# Side-chain replacements in a nanobody against an HPt domain protein

The target was an HPt domain-containing protein from *Duganella violaceicalia*.

Target sequence: MQQSRAALLDLEELQDIYDDGALRVLLVQVRQHLTTDAASMHTEAASGAFADCTTTIHRLKSMLMFLSGERLRADFEDVEAALLNAPSAIATTLLRLQQQLDRFDAELAEALARLP

Starting nanobody, numbered sequentially along the chain: QVQLQESGGGLVQPGGSLRLSCAASGSISEFNRVGWYRQAPGKQREPVAISRIRRSDEYAEPVKGRFTISRDNAQNKVYLQMNSLKPEDTAVYYCWLQSIREFEESWGQGTQVTVSS

The predicted pose of the binder on its target:
Amino acid sequence: MQQSRAALLDLEELQDIYDDGALRVLLVQVRQHLTTDAASMHTEAASGAFADCTTTIHRLKSMLMFLSGERLRADFEDVEAALLNAPSAIATTLLRLQQQLDRFDAELAEALARLP
Amino acid sequence: QVQLQESGGGLVQPGGSLRLSCAASGSISEFNRVGWYRQAPGKQREPVAISRIRRSDEYAEPVKGRFTISRDNAQNKVYLQMNSLKPEDTAVYYCWLQSIREFEESWGQGTQVTVSS
């Protein structure tokens, strides 16, 4: 099907680096951290705990930036900038980031289903 | 930590060509991703060309067909051949490499490219 934008997860690149067992462990751990940190970033932003939210965003960014094909970098940087100096943009940038994280998690799930 | 140094920038007329070179202080053969980014005045740094091990090279839409990335693992160098240069290509160009396994990323100091008559 066309209309697919470039995948956020480059599974073939990861399979060149990790055997299937190691890759399964990695992807399960990424999904767990993604779920936890995504929930935290929303709670922290809604309560005005912007320093905590920034820490959570940095953690997510560090984990996902090396797994993705650079497509998430701008979305993370937009949230970081909003947290730093544009509070009125936090909700919009966070929503856009969450939409991309949902796509990424779906790709993680598909990749796990295809590994032994 | 691998150190990167760019060269080959300069002033060139529209339609001209330049070849950027990036010398690495160590082996680049195990870096999953190597590439070139650029930053024009007042703009965010943006990807230009990325080479990935055993994958097709990726190019930003404005440079497709005009720019070609290559690497020389034996000499630990990355190149960017830039043809049919336009004024909008004016920017500082940065060499970049990234290792997924080591969670490592390195940037060069940048080389200025100016396309002007």
């Amino acid at each position: 099907m066309q209309q697919s934008r470039a995948a956020l997860l480059d599974l073939e690149e990861l399979q060149d680096i990790y055997d299937d067992g190691a890759l399964r462990v990695l992807l399960v751990q990424v999904r767990q951290h993604l779920t936890t940190d995504a929930a935290s970033m929303h709670t922290e932003a809604a309560s005005g705990a912007f320093a905590d939210c920034t820490t959570t965003i940095h953690r997510l960014k560090s984990m996902l930036m090396f797994l993705s094909g650079e497509r998430l970098r701008a979305d993370f940087e937009d949230v970081e900038a909003a947290l730093l100096n544009a509070p009125s943009a936090i909700a919009t940038t966070l929503l856009r980031l969450q939409q991309q994280l949902d796509r990424f998690d779906a790709e993680l799930a598909e990749a796990l289903a295809r590994l032994p | 930590q691998v150190q990167l140094q760019e060269s080959g920038g300069g002033l060139v007329q529209p339609g001209g060509s330049l070849r950027l070179s990036c010398a690495a202080s160590g082996s680049i053969s195990e870096f999953n991703r190597v590439g070139w980014y650029r930053q024009a005045p007042g703009k965010q740094r943006e990807p230009v060309a990325i080479s990935r091990i055993r994958r097709s090279d990726e190019y930003a839409e404005p440079v497709k067909g005009r720019f070609t990335i290559s690497r020389d693992n034996a000499q630990n160098k990355v190149y960017l051949q830039m043809n049919s240069l336009k004024p909008e290509d004016t920017a500082v160009y940065y060499c970049w490499l990234q290792s997924i396994r080591e969670f490592e990323e390195s940037w060069g100091q940048g080389t200025q490219v100016t396309v002007s008559s």

All structures and changes in binding were computed, and none was checked by experiment.

## 1. N32H

The binder's N32, in CDR1, rested against the target's I17. In the model, N32H appeared to leave the binder far worse at binding. The mutant could not be placed reliably, perhaps because a ring fitted poorly where the small amide had been.

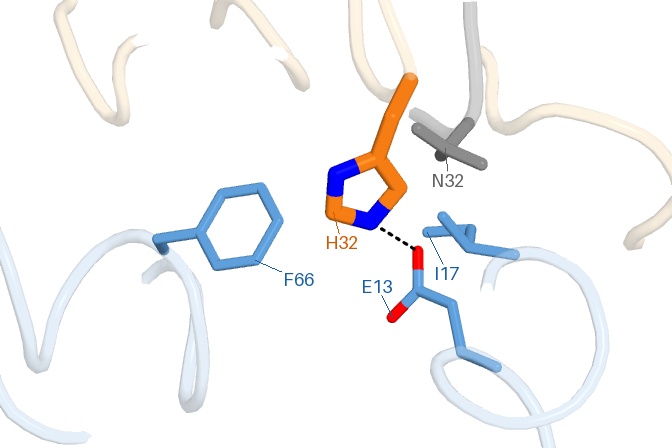
N32H near target E13, I17 and F66, with the old side chain gray, the new one orange and target residues blue. Throughout, dashed lines are the polar contacts of just the one model drawn; the text follows the consensus of the predictions, so the two can differ.

## 2. R52H

The binder's R52, in CDR2, formed salt bridges with target D10 and E13. Versus the current lead, still the starting design, R52H was predicted to bind worse. Its position was uncertain, but histidine, shorter and mostly neutral, would probably serve these carboxylates poorly.

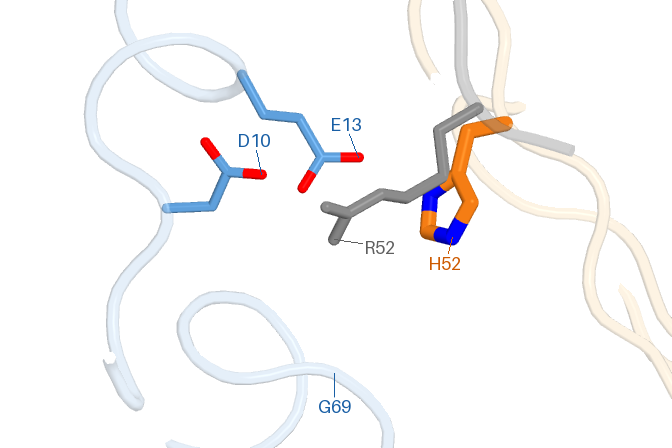
R52H beside target D10, E13 and G69.

## 3. R101M and F103I

In the binder's CDR3, R101 lay against target I17 and hydrogen-bonded to its backbone, while F103 met target F66. With R101M and F103I, predicted affinity fell sharply. No dependable arrangement emerged. The pair removed a hydrogen-bond donor and an aromatic ring, and either loss could have mattered.

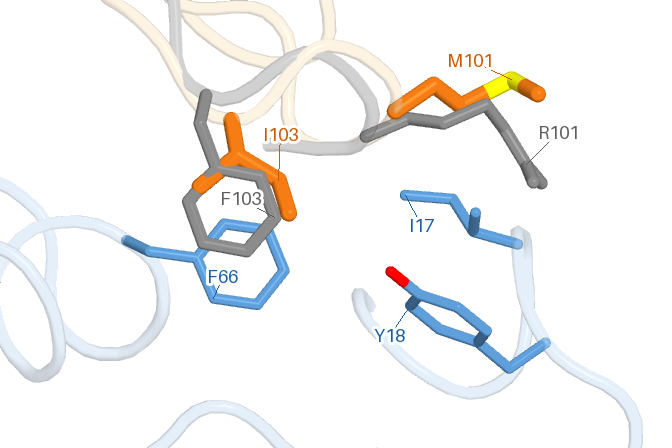
R101M and F103I with target I17, Y18 and F66.

## 4. R54L

The binder's R54, in CDR2, leaned on target D16 and formed a salt bridge with it. Judged against the current lead, the R54L mutant's modelled hold was much looser. Its placement was unresolved, although leucine's inability to pair with an acid offers a likely explanation.

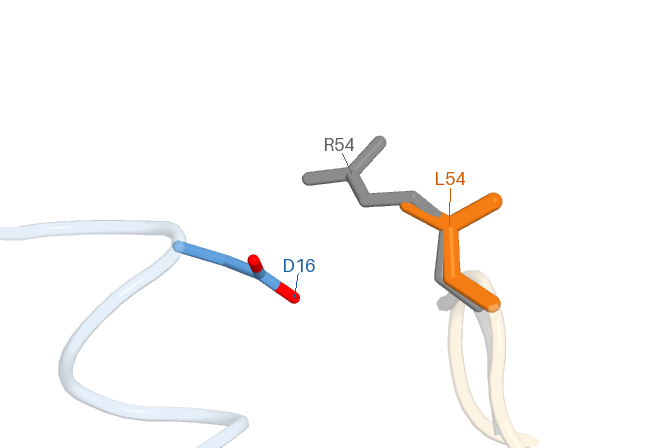
R54L, laid onto the earlier design's pose, beside target D16.

## 5. I100V

The binder's I100, in CDR3, touched target E13, L14 and I17. I100V appeared to make the modelled binder far worse at binding, with no trustworthy orientation. Trimming one methyl group may have weakened packing in this particular background, but the contacts did not explain so large an effect.

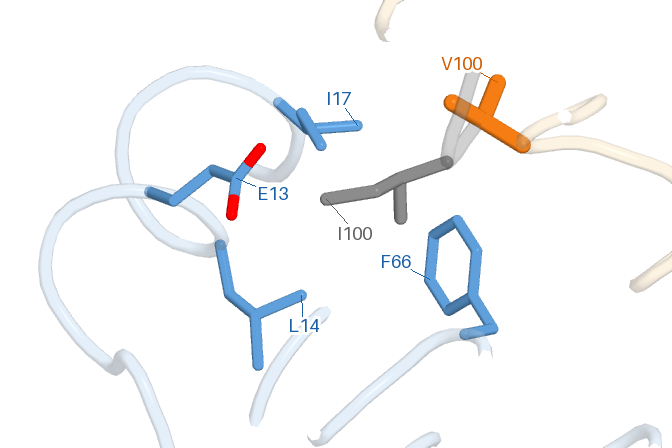
I100V among target E13, L14, I17 and F66.

## 6. Q98W

The binder's Q98, in CDR3, sat against target F66. Q98W was predicted to bind worse than the current lead. The complex was poorly defined. Tryptophan can pair well with phenylalanine, but this site may have needed a slimmer, more polar side chain.

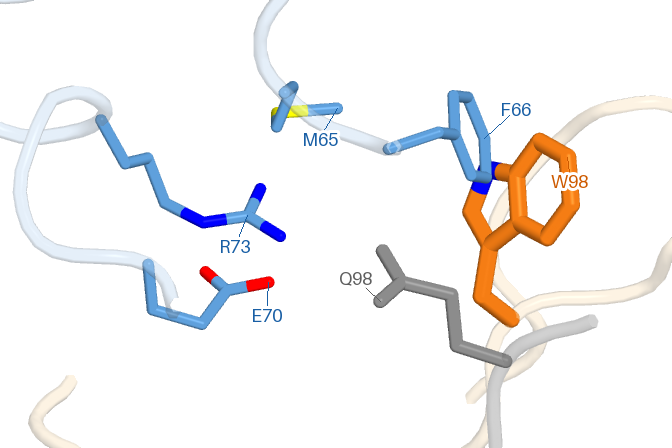
Q98W, laid onto the earlier design's pose, near target M65, F66, E70 and R73.

## 7. R55F

The binder's R55, in CDR2, made salt bridges with target D10 and E12. As a result of R55F, predicted affinity increased, and this mutant became the current lead.

The ring lay across target E12, E13 and D16. Elsewhere, the binder's R33 gained a salt bridge to target D10 and closer packing with E13. The binder's Q44 gained a hydrogen bond to target D78, while its I100 lost touch with target L14. Acidic side chains have nonpolar stems, and covering these probably repaid the lost charge pairs, especially with another arginine attending to D10.

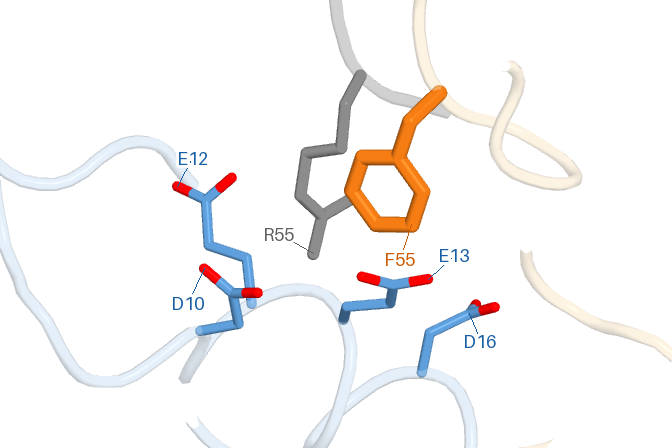
R55F with target D10, E12, E13 and D16.

## 8. F31Y and Q98F

The binder's F31, in CDR1, had no steady target contact. Its Q98 touched target F66 and, in the current lead, hydrogen-bonded to E70. With F31Y and Q98F, the predicted hold was far looser, and no clear binding mode emerged. Phenylalanine could not preserve that hydrogen bond, though the tyrosine may also have contributed.

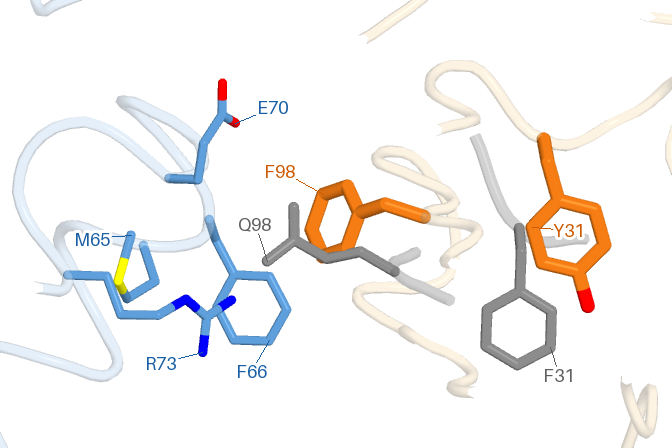
F31Y and Q98F with target M65, F66, E70 and R73.

## 9. R101K

The binder's R101 contacted both the side chain and backbone of target I17. In the model, R101K seemed to leave binding about the same, and the current lead was kept.

Lysine still lay against I17 but lacked the backbone hydrogen bond, and the binder's W107 lost contact with target R73. That bond therefore seemed dispensable when a long, positive side chain remained.

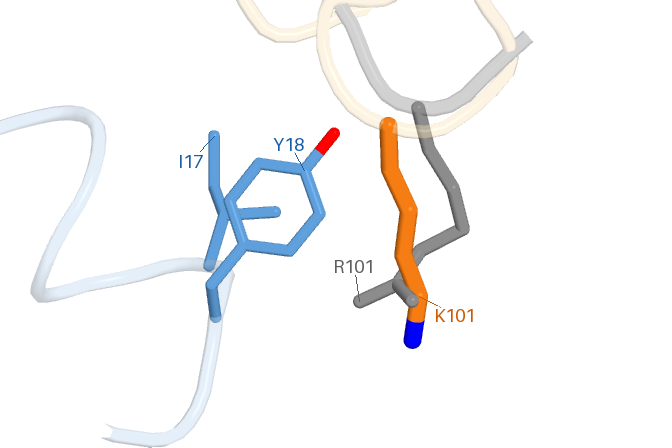
R101K beside target I17 and Y18.

## 10. E104F and E105N

In the binder's CDR3, E104 only grazed target F66. Its neighbour E105 touched F66 and formed a salt bridge with target R73, while lying near the like-charged E70. Together, E104F and E105N were predicted to bind far worse than the current lead. The geometry was unreliable. Losing the charge pair with R73 is a plausible cause, but neither replacement was tested alone.

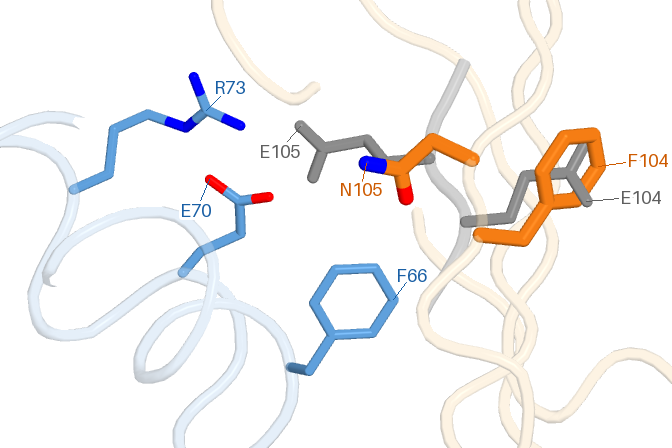
E104F and E105N near target F66, E70 and R73.

## 11. F55G

The binder's F55 covered target E12, E13 and D16. With F55G, computed affinity dropped steeply, and the binder found no convincing position. Glycine offers no side chain and makes a loop more flexible, so the benefit of R55F had probably come from the ring itself, beyond merely removing arginine.

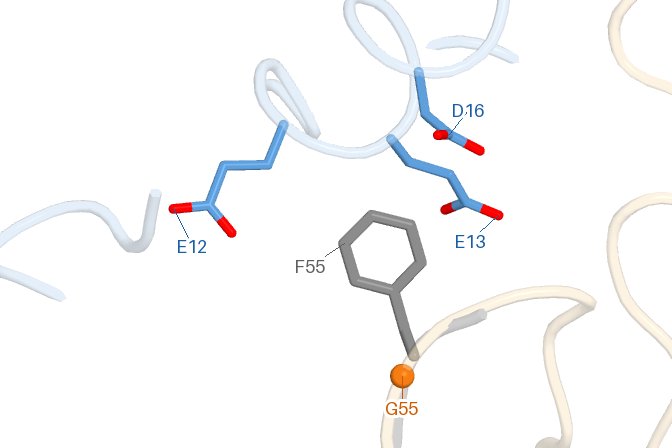
F55G, laid onto the earlier design's pose, near target E12, E13 and D16.

## 12. I100M

In the current lead, the binder's I100 touched target E13 and I17. The I100M mutant's predicted hold was neither firmer nor looser, and it was not carried forward.

Methionine kept both contacts and reached target L14, while the binder's P47 met target E70. However, the binder lost R33's packing with target E13, Q44's hydrogen bond to target D78 and W96's contact with target E70. These gains and losses may have cancelled.

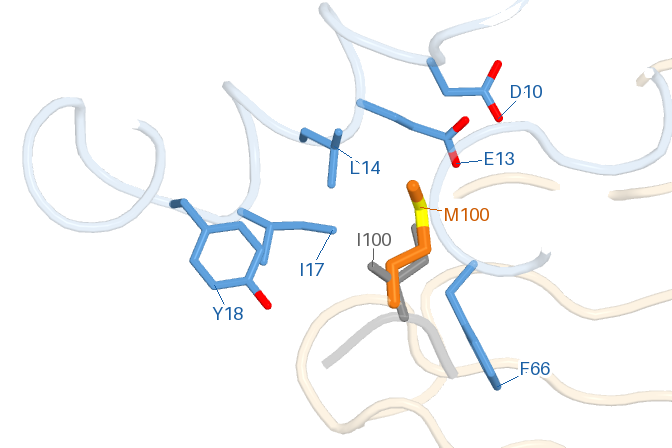
I100M among target D10, E13, L14, I17, Y18 and F66.

## 13. Q98F and F103M

The binder's Q98 and F103 both met target F66, and Q98 also hydrogen-bonded to E70. In the model, Q98F with F103M appeared to leave the binder far worse at binding.

Both new residues still touched F66, but the hydrogen bond was gone. The binder's E58 gained a salt bridge to target R71, while its Y37 and W107 lost packing with target E70 and R73, respectively. Nonpolar contact with F66 was apparently insufficient, though the blame could not be divided between the replacements.

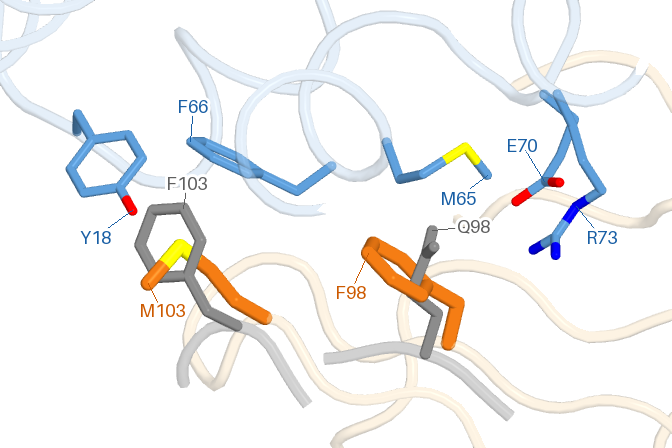
Q98F and F103M with target Y18, M65, F66, E70 and R73.

## 14. R33H and R52L

The binder's R33, in CDR1, formed salt bridges with target D10 and E13 and hydrogen-bonded to the backbone of F66. Its R52 also paired with E13, and both arginines lay against that residue. R33H with R52L was predicted to bind far worse than the current lead. No credible complex resulted, probably because the acidic patch lost two positive partners at once.

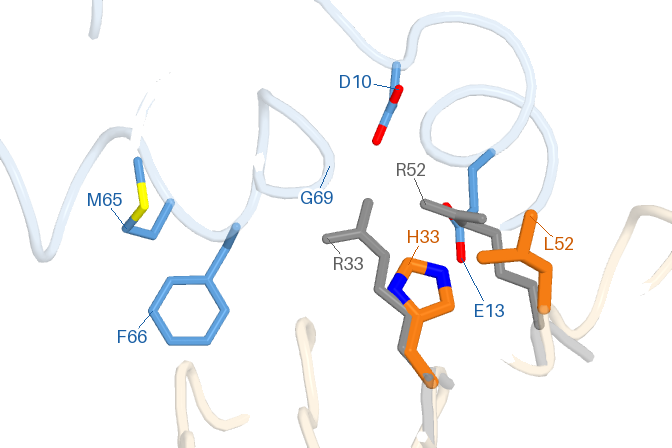
R33H and R52L, laid onto the earlier design's pose, near target D10, E13, M65, F66 and G69.

## 15. I100K and R101H

The binder's I100 touched target E13 and I17, and its R101 held I17 through packing and a backbone hydrogen bond. Following I100K and R101H, predicted affinity decreased greatly, and the contacts could not be assigned. A charge at the nonpolar position 100 or a shorter side chain at 101 could each have disturbed the fit around I17.

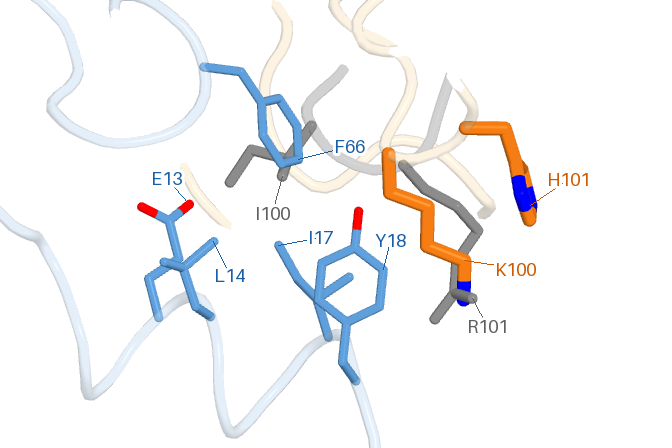
I100K and R101H with target E13, L14, I17, Y18 and F66.

## 16. R33Y

The binder's R33 linked target D10 and E13 to the backbone of F66. Against the current lead, the R33Y mutant's computed hold was much looser, and its orientation was doubtful. This single replacement suggested that R33 mattered in its own right, since tyrosine supplies neither its charge nor its several hydrogen-bond donors.

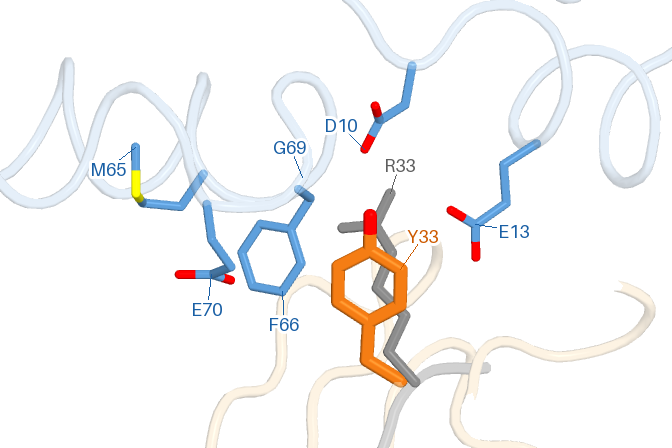
R33Y, laid onto the earlier design's pose, near target D10, E13, M65, F66, G69 and E70.

## 17. N32L and R54K

In the current lead, the binder's N32 only brushed target E13 and I17, while its R54 formed a salt bridge with target D16. N32L with R54K appeared to leave the modelled binder far worse at binding, without a well-defined complex. Lysine kept the charge, so either arginine's shape mattered at 54, or asparagine was needed at 32, or both.

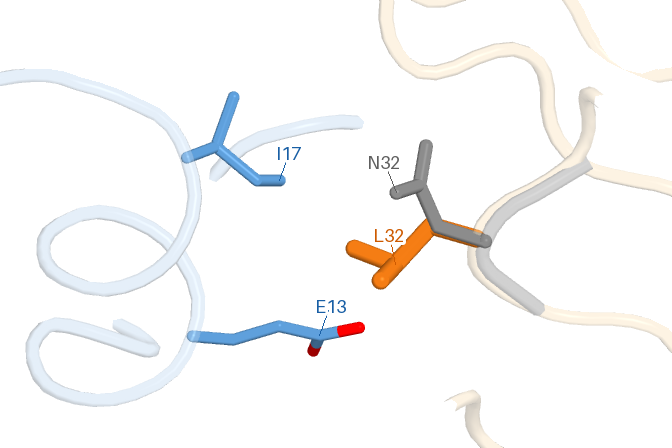
N32L, laid onto the earlier design's pose, beside target E13 and I17.

## 18. I100V and E104Y

The binder's I100 met target E13 and I17, while its E104 made only glancing contact with target F66. I100V with E104Y was predicted to bind better than the current lead and took its place.

Valine touched only I17, and tyrosine still just skimmed F66. The binder's N32 settled against target I17, while its W107 lost contact with target R73. Removing a negative charge near an acidic target may have helped, but the contacts gave no clear explanation. Valine had fared badly in the starting design, so its effect seemed to depend on the surrounding sequence.

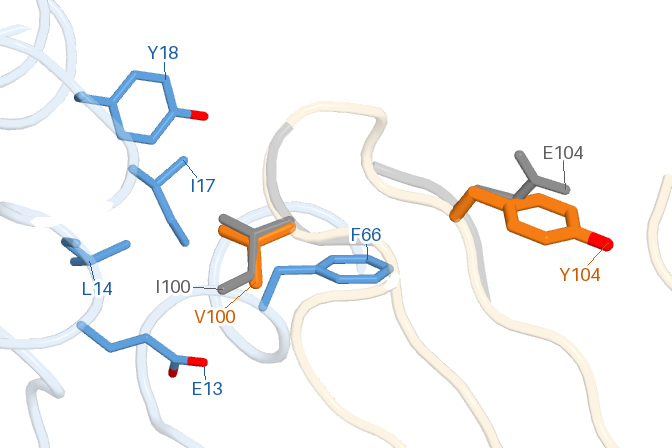
I100V and E104Y with target E13, L14, I17, Y18 and F66.

## 19. S99H

The binder's S99, in CDR3, scarcely reached target F66. As a result of S99H, predicted affinity increased, and the mutant became the current lead. Histidine's contact with F66 was just as marginal, so the contacts did not account for the gain. An effect on loop shape is possible.

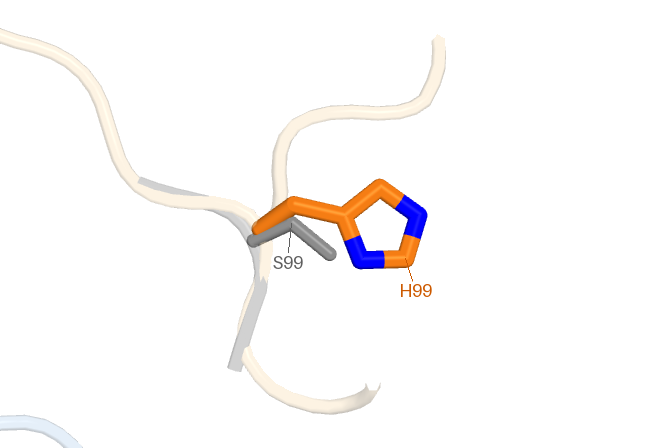
S99H, with no target residue close enough to be drawn.

## The best design

The best design combined R55F, S99H, I100V and E104Y. It was predicted to bind far better than the starting nanobody, with moderate confidence in the modelled interface.

Final sequence: QVQLQESGGGLVQPGGSLRLSCAASGSISEFNRVGWYRQAPGKQREPVAISRIRFSDEYAEPVKGRFTISRDNAQNKVYLQMNSLKPEDTAVYYCWLQHVREFYESWGQGTQVTVSS

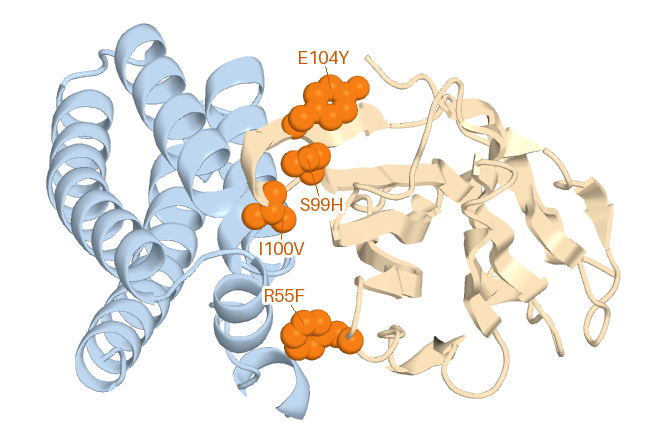
The whole final complex, with the target pale blue, the binder pale orange and side chains that differ from the start as orange spheres.

## What this target wants from a binder

The predictions favored positive charge facing the target's D10, E13 and D16, supplied by binder R33, R52 and R54. Replacing any one of them alone weakened predicted binding. At binder position 55, however, they favored a ring over the stems of target E12, E13 and D16: phenylalanine did better than arginine, and glycine far worse than phenylalanine.

Around target I17, they favored asparagine at binder position 32, a nonpolar residue at 100 and a long, positive one at 101. Isoleucine and methionine were comparable at 100, while valine succeeded only alongside R55F and E104Y. Arginine and lysine served about equally at 101.

Around target F66, E70 and R73, the favored binder kept a polar Q98, an aromatic F103 and an acidic E105, although the last two were changed only in pairs. Its Y37, I50 and W96 also met target E70, and its Q44 and R45 reached target D78 and E77, but none of these was varied. H99 and Y104 belonged to the best design despite minimal contact.

The predictions argued against stripping the arginines at 33, 52 and 54, placing rings at 32 or 98, or leaving position 55 without a side chain.